Researcher: The target is a BART domain-containing protein from Triparma.

Target sequence: MTSTRTAALLLSVARHCLSVDLLSSWETFMAEKEPVFLSLPPEEDSEYSLDFTKVHEEFEEIVQSQIGAFLEVEGVSMAEFGEMLVNARNIPAGDSEESSQAAAFVELLVGLVEFRAFVDIMRSRDKRNYYFQILKMWRSSLK

Starting nanobody: EVQLVESGGGVVQPGGSLRLSCVASRITFPLFVMAWYRQTPGNQRDWLATINYFGSTRYADSVKGRFTVSRDNAKNTVYLQMNSLRPEDTALYYCRDLIFDYWGQGTLVTVSS

Predicted starting complex, target first:
Amino acid sequence: MTSTRTAALLLSVARHCLSVDLLSSWETFMAEKEPVFLSLPPEEDSEYSLDFTKVHEEFEEIVQSQIGAFLEVEGVSMAEFGEMLVNARNIPAGDSEESSQAAAFVELLVGLVEFRAFVDIMRSRDKRNYYFQILKMWRSSLK
Amino acid sequence: EVQLVESGGGVVQPGGSLRLSCVASRITFPLFVMAWYRQTPGNQRDWLATINYFGSTRYADSVKGRFTVSRDNAKNTVYLQMNSLRPEDTALYYCRDLIFDYWGQGTLVTVSS
């Protein structure tokens, strides 16, 4: 069972990540890097291109830096946060809305670090637009 | 108001299979992070499985290897394939949207001889 304090911290990080400024920065980054992913037809080898990996690492660094800056203000280390994510992912969401949204945010962060998921978003403008539409709708539902 | 609608429940013999479906009632309300639960009379809802938009899944130990969650994003639908069903799987089965905290009304599965 995710503790009340852990869920509260996860949701505060979620509100930070889903803010207008951060989501806009993610959209801008992905739009600028789109040509890297659409330059060649998809093949098994192209999913492991060094260029794809480099862009994915740049995105992870941006997100990690944005989360790290927020955590520093909150007095929580990145290591402490990492442990909270692992623990929260191993505990199913309870009946509360807070618990449900904390679990959903953990799945968002896991999705962002998965290379294949990132490539799928980068190679399809429609999928990318849909993804950000969901995130913007979610921002409205967070308490 | 958005509703999630489960279907596919019914009566089945032990060892049988059923496939449940969960679809959103509104075309513009996306299924992003979805979970399946079940409930027996007098008990809290038990989590069974979670699936994210990209198909990454998790399962409760009690159903791992027997149940498979999947999704069809074009149809805005999430599925629960239940195999090797046992009498203790008899329950009301719910889908839940974890982002927006919406629940369906449930579909009944009965496993009996």

Modeller: All structures and binding outcomes here are predictions, with no measurements behind them.

Researcher: What does P30Q do in the binder's CDR1?

Modeller: It is predicted to be harmless but no improvement, so the starting design stays. Pro30 rests against target Tyr130, Ile134 and Met137, whereas glutamine only grazes Tyr130. The proline's contacts therefore seem dispensable.

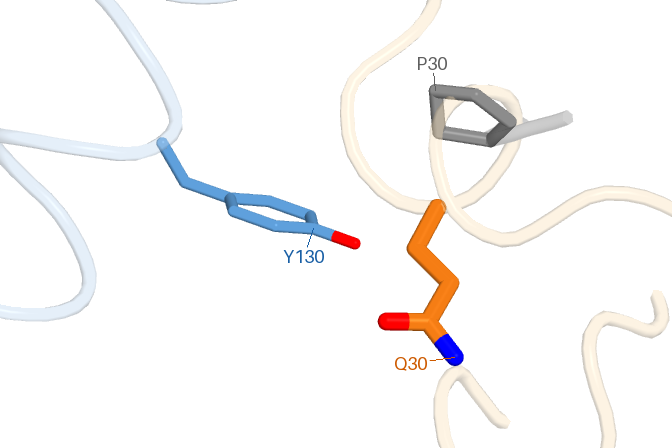
P30Q near target Tyr130, with the old binder laid onto the new pose, the old side chain gray, the new one orange and the target blue. Only one of the repeated predictions is pictured each time, with dashes for its possible hydrogen bonds; the text counts only contacts that most of the models share.

Researcher: And P30Q together with I99L in CDR3?

Modeller: This mutant is predicted to bind better and becomes the current lead. Ile99 touches target Trp138 and makes a backbone hydrogen bond to Gln101. Leucine keeps the Trp138 contact, shifts the backbone bond to that residue and reaches target Leu108. Since P30Q alone is neutral, the gain probably comes from leucine fitting this hydrophobic patch better.

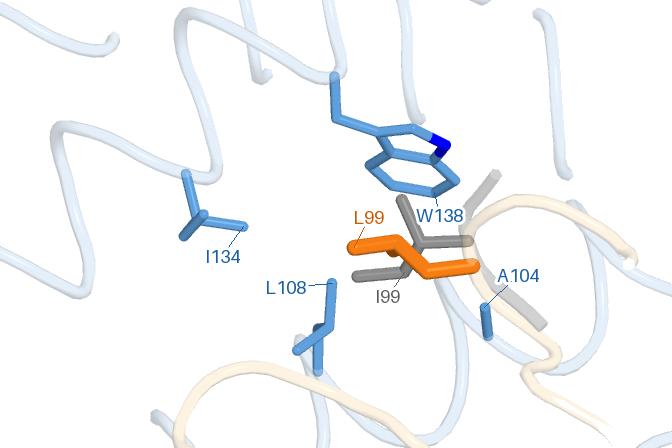
I99L among target Ala104, Leu108, Ile134 and Trp138.

Researcher: What about R58L in CDR2 with R96Y in CDR3?

Modeller: The pair is predicted to be severely damaging and is dropped. Arg96 hydrogen-bonds to the target's loop backbone at Gly94, Asp95 and Ser96, while tyrosine bonds to Ser100 instead. Leu58 stays against target Arg89 but lacks arginine's bond to Asn90. Releasing the loop is a plausible cause, though neither substitution is isolated.

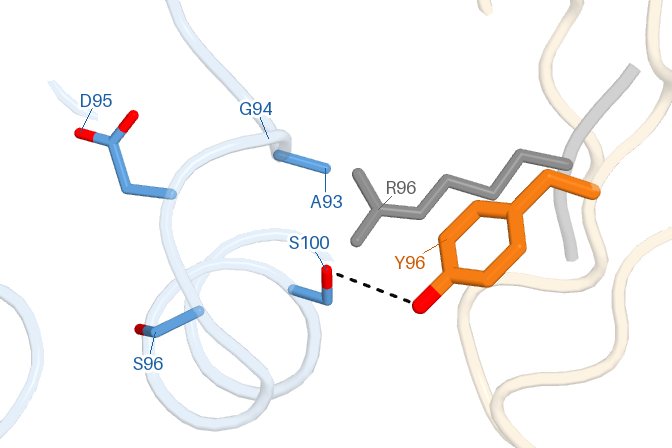
R96Y beside target Gly94, Asp95, Ser96 and Ser100.

Researcher: How do L31Y in CDR1 and N52K in CDR2 fare?

Modeller: They come out behind the current lead in the prediction. Tyr31 loses leucine's faint contact with target Tyr130. Lys52 forms a salt bridge with target Glu107, which asparagine only brushes, but binder Phe54 leaves target Gly111, Ala117 and Ile121. That lost packing may outweigh the new charge pair.

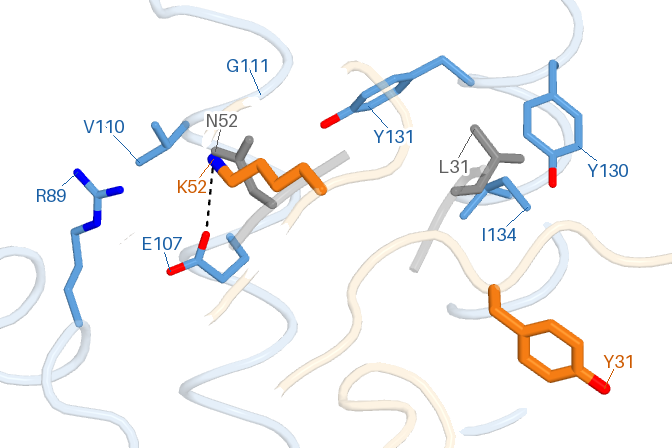
N52K and L31Y with target Glu107, Gly111 and Tyr130.

Researcher: What does R58K do alone?

Modeller: It is computed to be neutral, so the current lead stands. Lysine still lies against target Arg89, trading the Asn90 hydrogen bond for one to the Arg89 backbone and a salt bridge with target Glu107. These exchanges appear to balance.

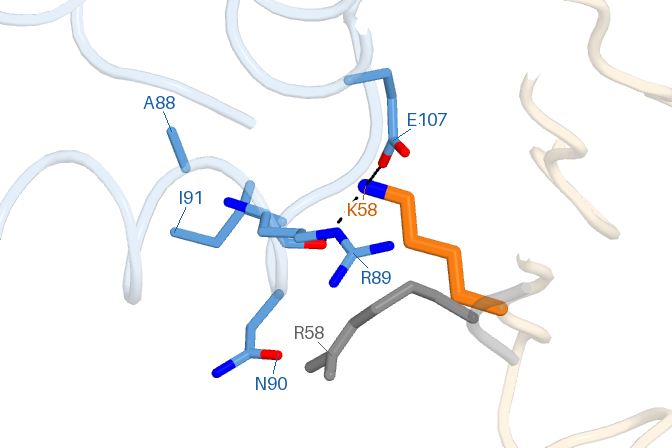
R58K near target Arg89, Asn90 and Glu107.

Researcher: And F54L in CDR2 combined with R96Y?

Modeller: That mutant is predicted to bind far worse. In the current lead, Phe54 sits against target Gly111, Ala117, Ile121 and Tyr131, and Arg96 holds the target loop. The mutant cannot be placed reliably on the target, so there are no new contacts to interpret.

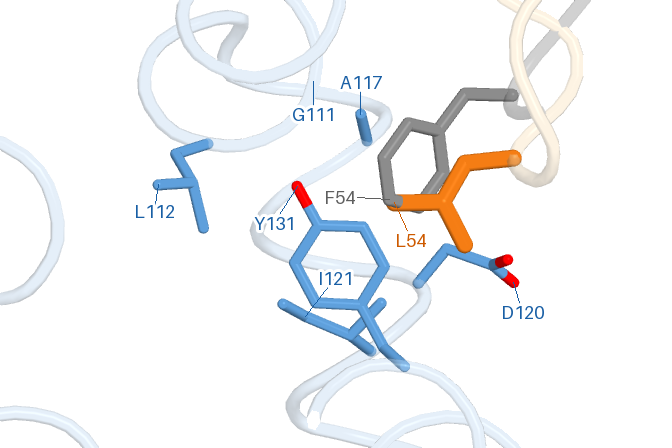
F54L with target Gly111, Ala117, Ile121 and Tyr131.

Researcher: What happens with L31P in CDR1 and L99M in CDR3?

Modeller: Together they are predicted to be advantageous, and both enter the current lead. Met99 keeps leucine's contacts with target Leu108 and Trp138 and adds Ala104 and Ile134, suggesting that its flexible chain fills the patch more fully. Pro31 has no lasting target contact but might stiffen CDR1, so the credit cannot be assigned.

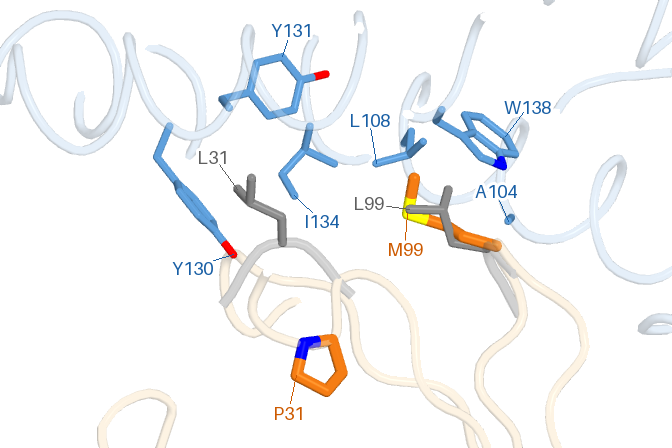
L99M and L31P with target Ala104, Leu108, Tyr130, Ile134 and Trp138.

Researcher: How about N52D in CDR2 with F100Q in CDR3?

Modeller: The combination is computed to be strongly unfavorable. Phe100 lies against target Met137, Trp138 and Ser141, and polar glutamine gives all that up. Asp52 loses asparagine's light contact with target Glu107 and Gly111, perhaps repelled by the glutamate. Either substitution could be responsible.

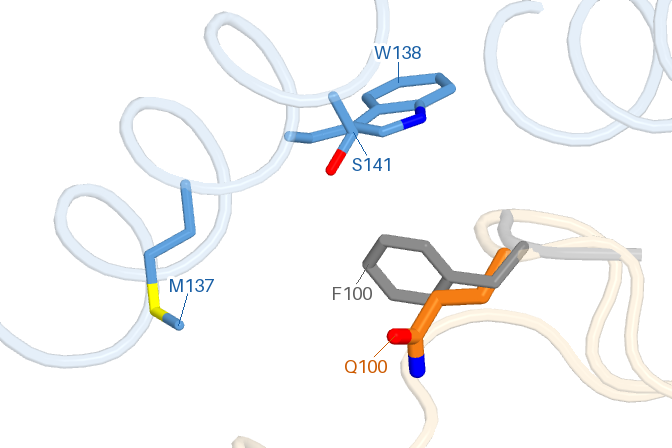
F100Q beside target Met137, Trp138 and Ser141.

Researcher: And V33Y in CDR1 with F54I?

Modeller: This mutant is predicted to bind worse. Tyr33 keeps valine's contacts with target Ala104 and Glu107 but exchanges Leu108 for Ala103. Ile54 fails to settle on the target surface that phenylalanine covers, including Ile121 and Tyr131. A shorter, branched chain may be a poor replacement for that ring.

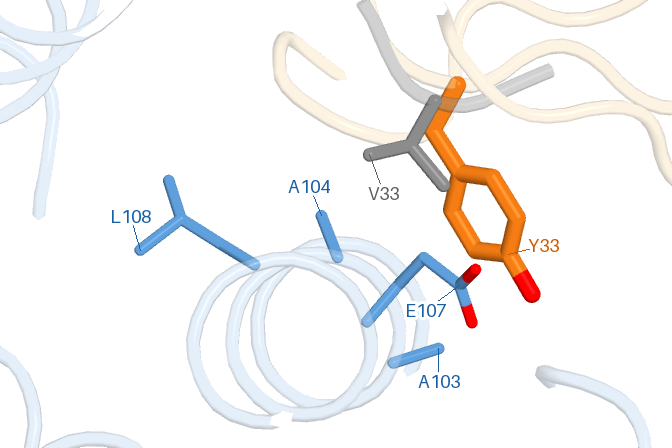
V33Y against target Ala103, Ala104, Glu107 and Leu108.

Researcher: What do R96L and L98N do in CDR3?

Modeller: They are predicted to be harmful. Asn98 preserves leucine's backbone bond to target Ser100 and its contact with Ala104. The Leu96 side chain cannot donate arginine's hydrogen bonds to target Gly94 and Asp95, and binder Tyr37 loses its bond to target Ala93. A looser hold on the loop is again a likely explanation.

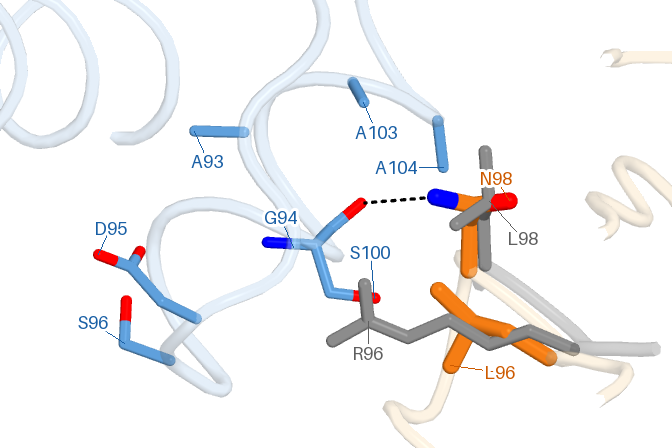
L98N and R96L with target Ala93, Gly94, Asp95, Ser100 and Ala104.

Researcher: What about F29D and F32K in CDR1?

Modeller: They are predicted to be tolerated, with no gain, and are not kept. Asp29 abandons phenylalanine's contacts with target Tyr130, Ile134 and Met137. Lys32 loses target Leu108 and Tyr131 but retains Ile134 and hydrogen-bonds to Tyr130, while binder Tyr53 picks up Tyr131. The contacts only partly explain why losing both rings costs so little.

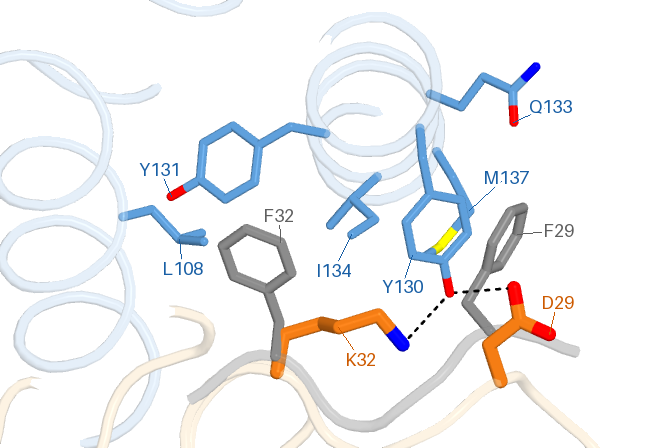
F32K and F29D with target Tyr130, Tyr131, Ile134 and Met137.

Researcher: How does R58N fare?

Modeller: It comes out ahead in the prediction and joins the current lead. Asparagine gives up arginine's hydrogen bonds to target Arg89 and Asn90, yet still touches Arg89 without placing a positive charge beside it. Binder Tyr53 also gains contact with target Tyr131, and binder Phe54 with target Asp120. Removing the charge may be what helps, since lysine, which keeps it, brings no gain.

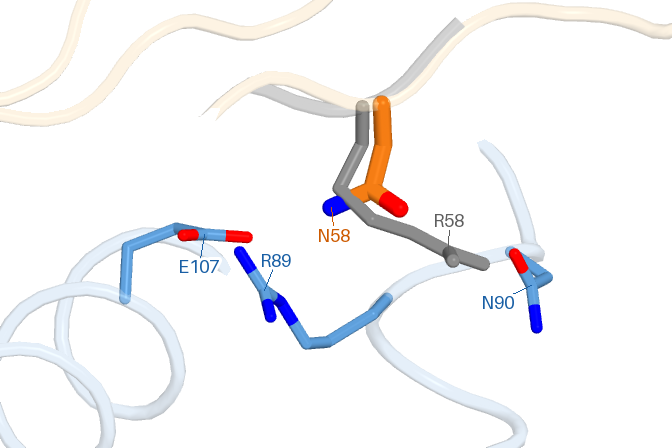
R58N near target Arg89, Asn90 and Glu107.

Researcher: And N52Y with Y53F, both in CDR2?

Modeller: That pair is computed to be unfavorable. Position 52 moves from target Glu107 to Leu108 and Gly111, and position 53 from target Lys127 and Tyr131 to Tyr130. Binder Phe54 loses its contact with Gly111, so the bulky Tyr52 may be crowding it.

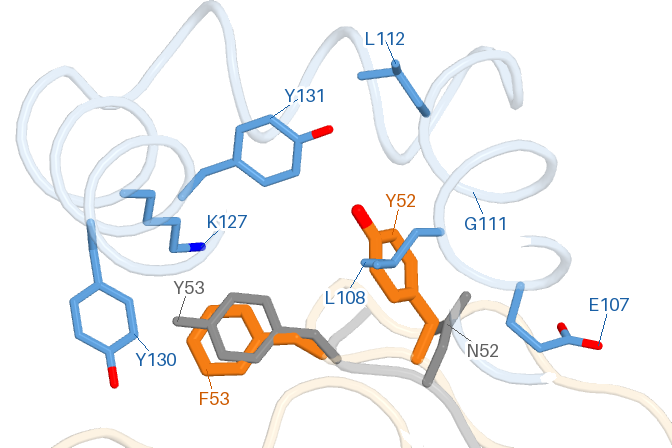
N52Y and Y53F with target Glu107, Gly111, Lys127, Tyr130 and Tyr131.

Researcher: What do T50F and N58I do in the same loop?

Modeller: The mutant is predicted to bind worse. Phe50 touches target Glu107 and Ile58 touches target Arg89, as their predecessors do, but hydrophobic groups may suit these charged partners less well. Elsewhere, binder Phe32 loses its packing against target Tyr130 and Ile134.

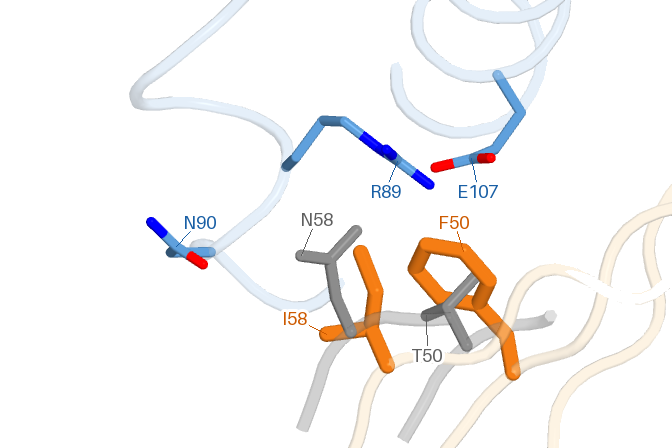
N58I and T50F beside target Arg89, Asn90 and Glu107.

Researcher: How about L98I in CDR3?

Modeller: It comes out behind in the prediction. Isoleucine keeps the contact with target Ala104 and adds Ala103, but loses the backbone bond to Ser100. In the binder's framework, Tyr37 switches its hydrogen bond from target Ala93 to Asp95, and Trp47 leaves target Pro92. Branching close to the backbone may shift how the nanobody sits.

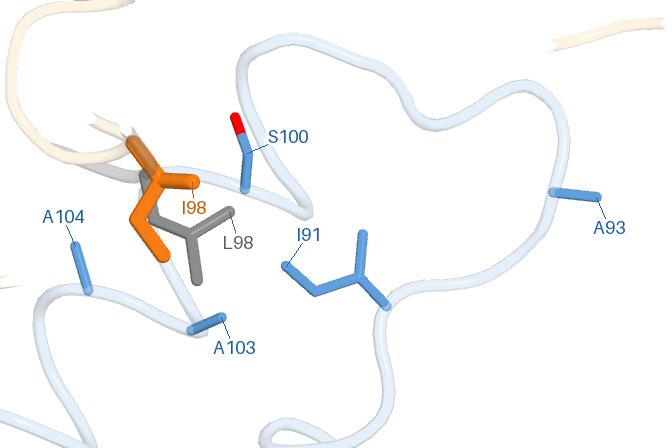
L98I near target Ala93, Ser100, Ala103 and Ala104.

Researcher: Which design is best overall?

Modeller: The one carrying P30Q, L31P, R58N and I99M. It is predicted to bind far better than the start, with a confidently modelled interface.

Final sequence: EVQLVESGGGVVQPGGSLRLSCVASRITFQPFVMAWYRQTPGNQRDWLATINYFGSTNYADSVKGRFTVSRDNAKNTVYLQMNSLRPEDTALYYCRDLMFDYWGQGTLVTVSS

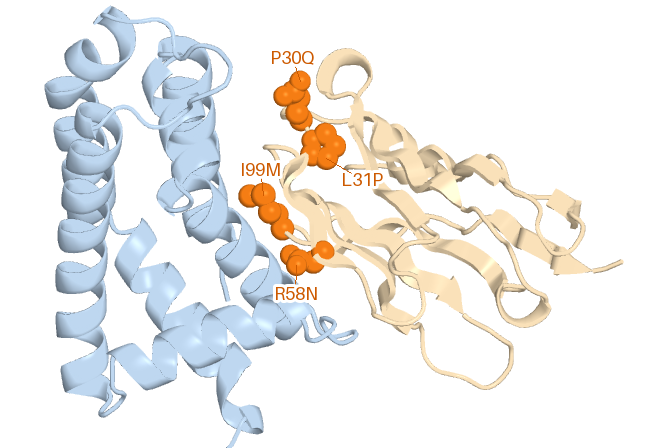
The final complex, with the target pale blue, the binder pale orange and side chains that differ from the start as orange spheres.

Researcher: What does this target want from a binder?

Modeller: The predictions favor a flexible hydrophobic residue at binder position 99, such as leucine or methionine, against target Leu108 and Trp138. They also favor neutral, polar asparagine at 58 beside target Arg89, and leucine over isoleucine at 98, preserving the backbone bond to target Ser100.

Less certainly, because the evidence comes from paired substitutions, they favor binder Arg96 bonding to the target loop, Phe54 against target Ile121 and Tyr131, and Phe100 against target Met137 and Trp138. Binder positions 29 to 32 look more forgiving.

They disfavor mutants with bulky or charged residues at binder position 52, or with large rings at 33 or 50. None of the mutants that add a salt bridge to target Glu107 comes out ahead, so preserving hydrophobic packing and backbone hydrogen bonds looks like the better priority.